Changing a minibinder against a bacterial ester cyclase

Our target was an ester cyclase from Sphingobacteriaceae, possibly a single domain of it. Its site was a largely hydrophobic sheet, with exposed strand edges and charged residues nearby. Every structure and outcome here was computed, and none was confirmed by experiment.

Target sequence: MPDLQFKIDFIVASENQVASRLIFHCTPKAEFKGIPVNGRKVLFAEHVFYKLLDDKISEVSLLIDTDAIRAQISQ

Starting binder: SSLLRAIRFLIALGAILNYIELFGLPDRVEVEASLEEGPITIELDLAKARLTVYFTGDEVEIEIEADTPEELIEKLREQLRRWRRR

Predicted structure:
Amino acid sequence: MPDLQFKIDFIVASENQVASRLIFHCTPKAEFKGIPVNGRKVLFAEHVFYKLLDDKISEVSLLIDTDAIRAQISQ
Amino acid sequence: SSLLRAIRFLIALGAILNYIELFGLPDRVEVEASLEEGPITIELDLAKARLTVYFTGDEVEIEIEADTPEELIEKLREQLRRWRRR
Repeated sequence: MPDLQFKIDFIVASENQVASRLIFHCTPKAEFKGIPVNGRKVLFAEHVFYKLLDDKISEVSLLIDTDAIRAQISQ
Repeated sequence: SSLLRAIRFLIALGAILNYIELFGLPDRVEVEASLEEGPITIELDLAKARLTVYFTGDEVEIEIEADTPEELIEKLREQLRRWRRR
């Protein structure tokens, strides 16, 4: 089965902004910040907001729930 | 619409690249798209250095291919840079 699965949970768009929430369901092969994943499944959210100017991205705001990742692989 | 398709493509590419930053290269990728905008199917084949994105609702397919996985990743980054202001 794939080691990276993600869902685009929703997208909200206006003329000059896009907001999205993604849900990752993954079994990473490598370490996370030096902590072994050891074949564990990790579930976490990612929020990405884009501001647009003249149909180009002028700003990206990214928030990844890394606390959730850390908690799941430290157990 | 072509704008919505481009936005969904951008979001999917960003998600893959963000994952790679966190955990390194995946072996296999699968995407579950929101049903409101129509399904997206993504196939990432690192052995062939190929990414295929199919937008089922629009019946549109985008393929990115390179000679190596590293070149593929750089091409994906370049797609995102085309959207950024200079």

The 86-residue binder laid its first helix across the sheet, paired its first strand with the target's Asp3 to Ile8, and met the backbone of target Ile57 near its own C-terminus. Each mutant was compared with the parent sequence, meaning the best design up to then.

1. Adding Tyr19 to Trp was predicted to make binding weaker. Tyrosine, in the first helix, lay against target Leu4, Phe24 and Cys26, and tryptophan also reached Thr27, Pro28 and Phe44. But binder Asn18 lost its hydrogen bond to target Glu46, and binder Leu10 left target Tyr50 and Ile57. Perhaps the larger ring unsettled the helix. We dropped it.

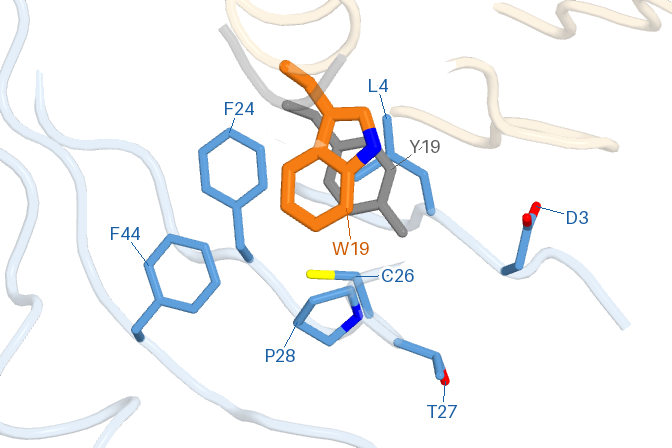
Tyr19 to Trp near target Leu4, Phe24, Cys26 and Phe44, with the old side chain gray, the new one orange and target residues blue. Only one of the repeated predictions is pictured each time, with dashes for its possible hydrogen bonds; some don't hold up in repeat predictions, and the text doesn't count them.

2. Ala12 to Phe, Pro26 to Tyr and Val29 to Leu, applied together, yielded a far looser predicted binder. Ala12, in the helix, had grazed target Phe6, while Pro26 in the loop and Val29 in the strand rested on target Leu4. The mutant could not be placed reliably, so crowding by the larger side chains was only a guess. The parent sequence stayed.

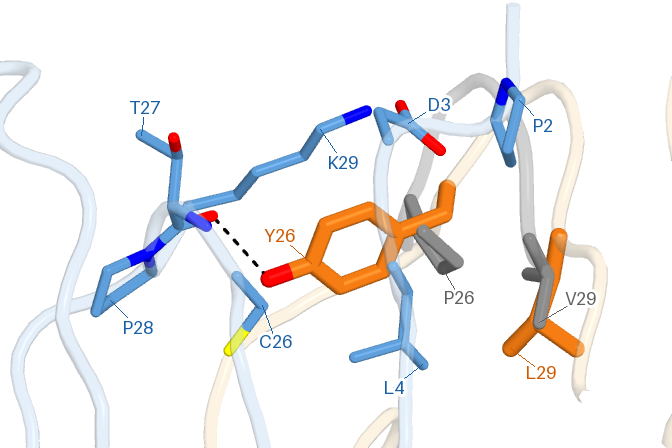
Pro26 to Tyr and Val29 to Leu near target Asp3, Leu4 and Pro28.

3. In the presence of Leu25 to Pro, modelled binding appeared enhanced. Neither residue made lasting contact with the target, although binder Ala12 now met target Phe6 and binder Ile11 gained target Ile8 and Tyr50. Proline restricts the backbone and may have steadied the loop between helix and strand. This became the parent sequence.

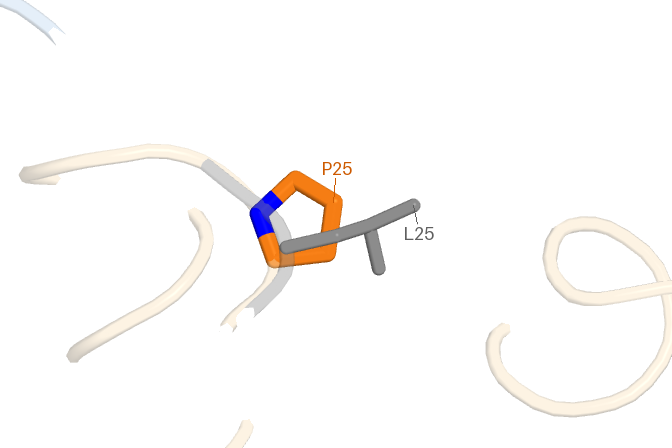
Leu25 to Pro, with no target residue near enough to be drawn.

4. We introduced Pro26 to Thr, Val31 to Ala and Arg82 to Gln, and got a large decline in predicted binding. Position 26 left target Leu4, strand position 31 moved from target Phe6 to Leu4, and position 82, in the second helix, lost its hydrogen bond to the backbone of target Lys56. The whole binder shifted, suggesting that its strand had slipped along the target's edge. We kept none of these changes.

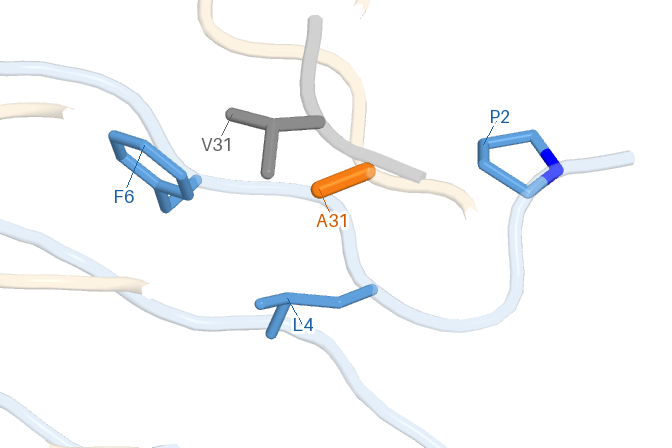
Val31 to Ala near target Pro2, Leu4 and Phe6, with the old binder laid onto the new pose.

5. Adding Arg8 to Met and Arg82 to Lys was expected to make binding tighter. Arg8, in the first helix, had only brushed target Ile8 and Ile11, whereas methionine settled against both. Lys82 preserved the hydrogen bond to target Lys56. A flexible, nonpolar chain plausibly suited those isoleucines better than a charged one, though neither change was tested alone. Both went forward.

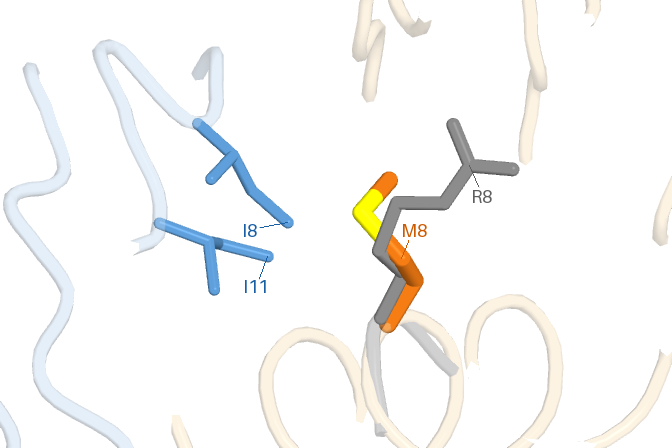
Arg8 to Met beside target Ile8 and Ile11.

6. Leu3 to Arg, Asn18 to Arg and Glu30 to Leu, applied to that parent, yielded a tighter predicted binder. Leu3, early in the helix, had no lasting partner, but arginine formed a salt bridge with target Asp55 and hydrogen bonds to the backbone of Ser14 and Glu15. Arg18 replaced a hydrogen bond to target Glu46 with a salt bridge. Leu30 kept the strand pairing and added contact with target Gln5. Any of these could have helped, and all entered the parent sequence.

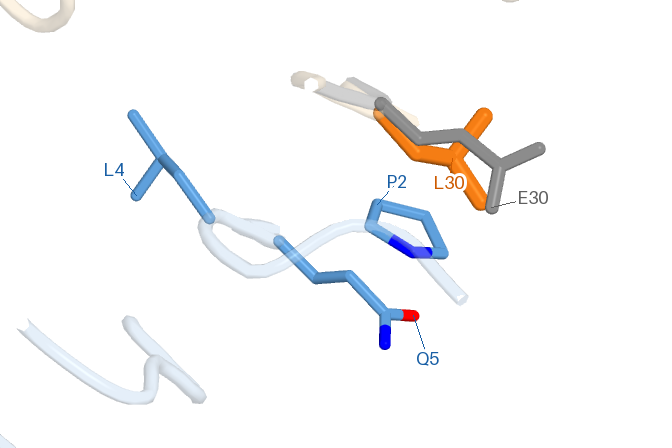
Glu30 to Leu beside target Pro2, Leu4 and Gln5.

7. With Arg18 to Phe, Val31 to Leu and Arg85 to Ile present, computed binding appeared greatly diminished. Phe18 reached target Ile64 but gave up the salt bridge. Leu31 added target Lys7, while neighboring binder Glu32 lost its backbone pairing with target Phe6 and Ile8. Ile85, in the tail, still held the backbone of target Ile57. Extra packing apparently could not repay the lost polar bonds, and we discarded the mutant.

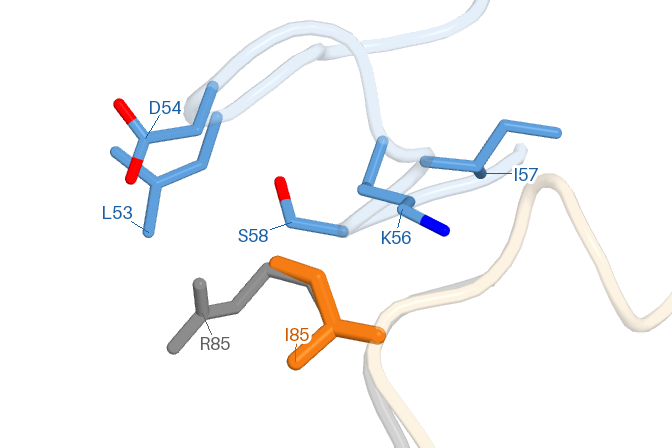
Arg85 to Ile near target Leu53, Lys56, Ile57 and Ser58.

8. Introducing Arg3 to Pro, Arg18 to Ala and Asp27 to Val brought a steep decline in predicted binding. The salt bridges from these positions to target Asp55, Glu46 and Lys29, respectively, all disappeared, and Ala18 hardly reached the sheet. Lost charge pairing was a likely cause, but we could not apportion it. The parent sequence stood.

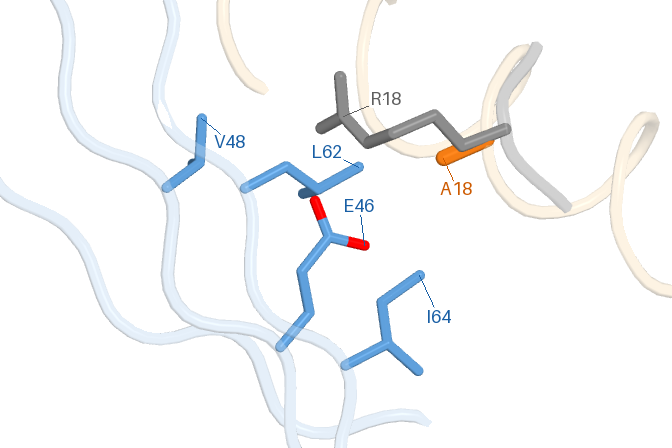
Arg18 to Ala near target Glu46, Leu62 and Ile64.

9. Adding Phe23 to Gln and Leu46 to Phe was predicted to leave binding about the same. Phe23, at the helix's end, touched target Pro28, Phe32, Phe44 and Ile69. Glutamine gave up the last two but hydrogen-bonded to the backbone of target Lys29 and Glu31, perhaps an even trade. Binder loop position 46 made no stable contact either way. Neither change was kept.

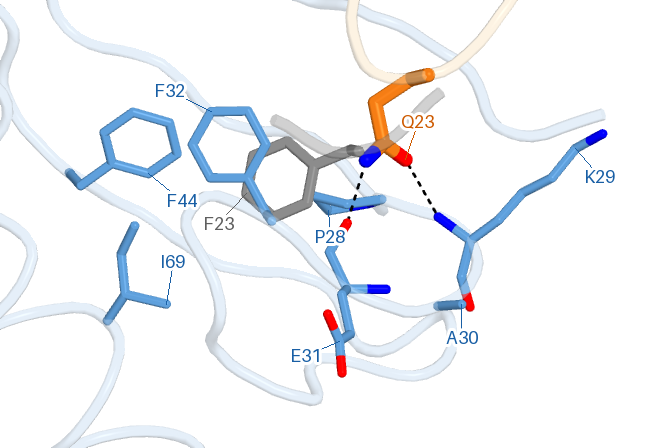
Phe23 to Gln near target Pro28, Lys29, Glu31 and Phe32.

10. Arg3 to Leu, Asp27 to Lys and Val29 to Ile yielded a much looser binder in the predictions. Leu3 lost all of the arginine's interactions. Lys27 lost the loop's salt bridge to target Lys29, which it might instead repel, while Ile29 still lay on target Leu4. Charge again seemed the likeliest explanation, and we moved on without them.

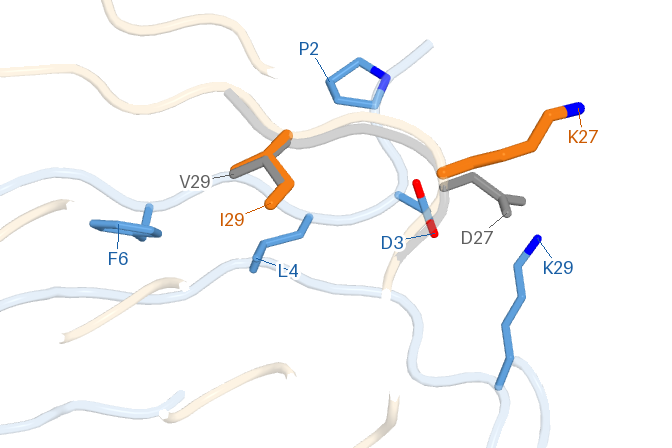
Asp27 to Lys and Val29 to Ile near target Asp3, Leu4 and Lys29.

11. In the presence of Arg85 to Val, predicted binding appeared essentially unaffected. Valine lost target Leu53 but kept Lys56, Ser58 and the backbone bond to Ile57. This position probably worked mainly through its backbone, hinting that Ile85 was not the chief problem in mutant 7. We retained arginine.

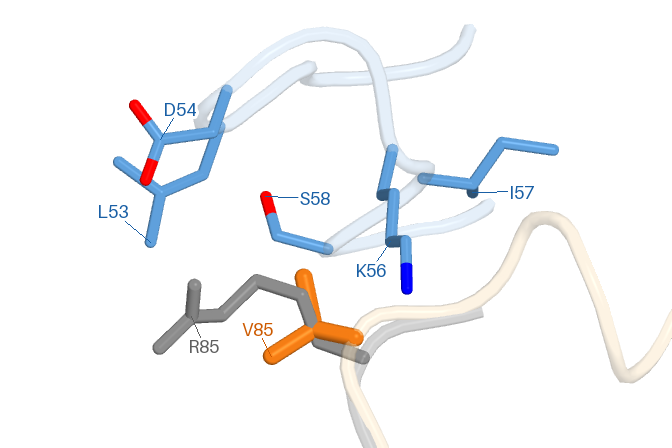
Arg85 to Val near target Leu53, Lys56, Ile57 and Ser58.

12. We introduced Val29 to Ile, Leu30 to Ser and Leu76 to Ile, and predicted binding fell sharply. Ile29 stayed on target Leu4, Ser30 kept its backbone pairing but lost target Gln5, and position 76, in the second helix, remained out of steady contact. Such modest differences did not explain so large a fall. The parent sequence remained.

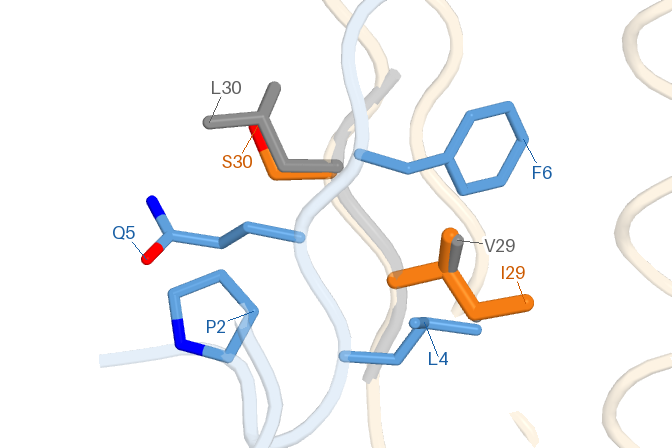
Leu30 to Ser and Val29 to Ile near target Pro2, Leu4, Gln5 and Phe6.

13. Adding Met8 to Phe and Ala15 to Val was expected to make binding far weaker. Phe8 kept target Ile8 but lost Ile11. Val15 added target Phe24 to its contact with Phe6, yet binder Ile16 left Phe6, and binder Tyr19 left target Phe24 and Cys26. The added bulk may have propped the helix off the sheet. We dropped both.

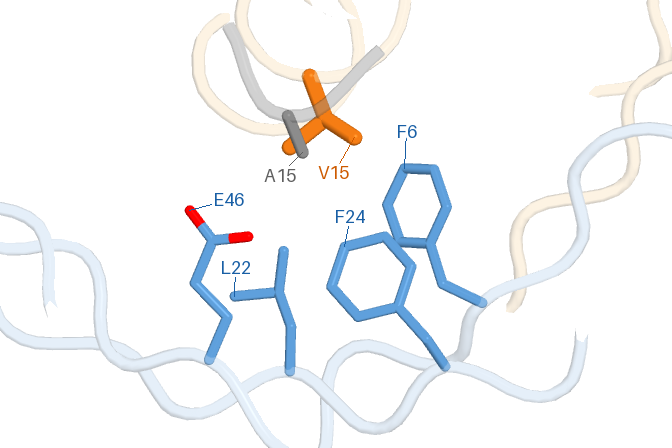
Ala15 to Val near target Phe6, Leu22 and Phe24.

14. Phe23 to Gln, applied alone, yielded a predicted binder roughly equivalent to the parent sequence. Glutamine again exchanged target Phe44 and Ile69 for hydrogen bonds to the target's loop backbone. This position evidently accepted either chemistry, and phenylalanine stayed.

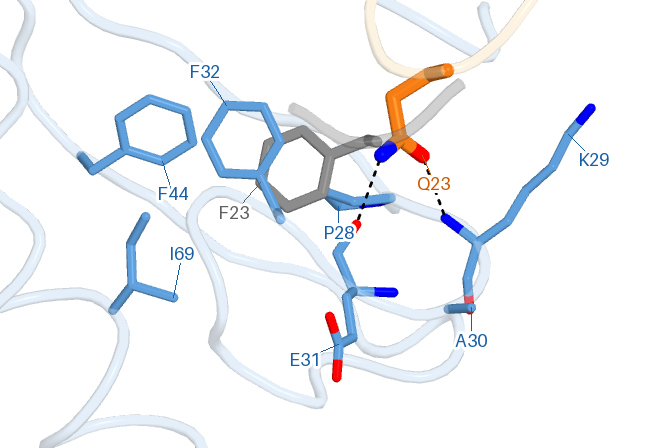
Phe23 to Gln near target Lys29, Glu31, Phe44 and Ile69.

15. With Asp27 to Tyr, Val29 to Leu and Arg84 to Met present, modelled binding appeared diminished. Leu29 added target Phe6, and Met84, in the tail, settled on target Ile57, which arginine had only skimmed. Tyr27, however, lost the salt bridge to target Lys29, possibly outweighing those gains. We did not keep them.

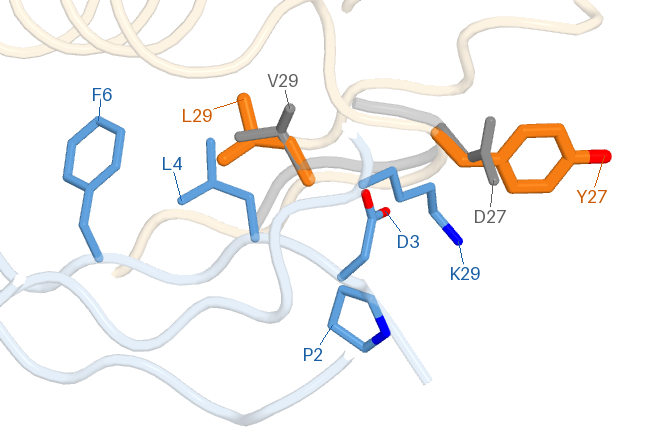
Asp27 to Tyr and Val29 to Leu near target Leu4, Phe6 and Lys29.

16. Introducing Leu10 to Phe gave no real shift in predicted binding. Both side chains reached from the first helix to target Tyr50 and Ile57, so the ring seemed to fit without adding anything. We kept leucine.

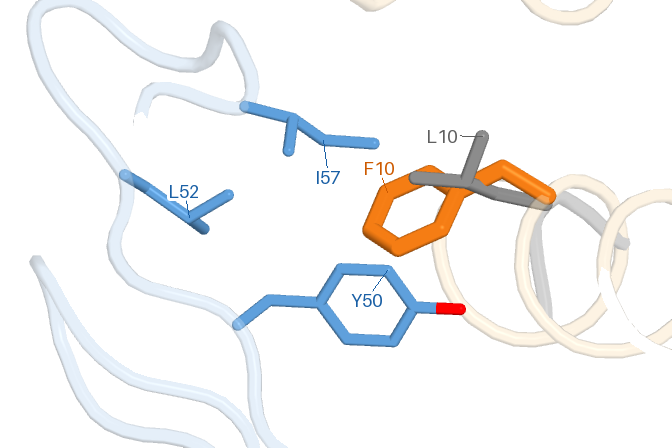
Leu10 to Phe near target Tyr50, Leu52 and Ile57.

The best design was mutant 6, predicted to bind far better than the start and with a confidently modelled interface. It carried Leu3 to Arg, Arg8 to Met, Asn18 to Arg, Leu25 to Pro, Glu30 to Leu and Arg82 to Lys.

Final binder: SSRLRAIMFLIALGAILRYIELFGPPDRVLVEASLEEGPITIELDLAKARLTVYFTGDEVEIEIEADTPEELIEKLREQLRKWRRR

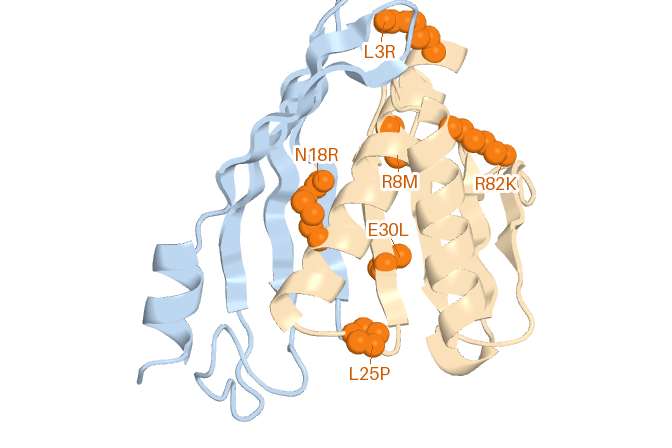
The final complex, with the target pale blue, the binder pale orange and side chains that differ from the start as orange spheres.

So what did this target want? The predictions favored a closely fitted, mostly nonpolar helix face, with binder Met8 on the target's isoleucines, a small Ala15 over target Phe6, and Tyr19 rather than tryptophan. They favored backbone pairing along binder residues 28 to 32, with Val29, Leu30 and Val31 there and proline at 25 just before. They also favored complementary charges: binder Arg3, Arg18 and Asp27 facing target Asp55, Glu46 and Lys29. Binder positions 10, 23 and 85 tolerated the alternatives tested alone.

Many of these preferences came from grouped changes and remained inferences. Still, the predictions argued against removing those charges, disturbing the strand pairing, or adding bulk beneath the middle of the helix.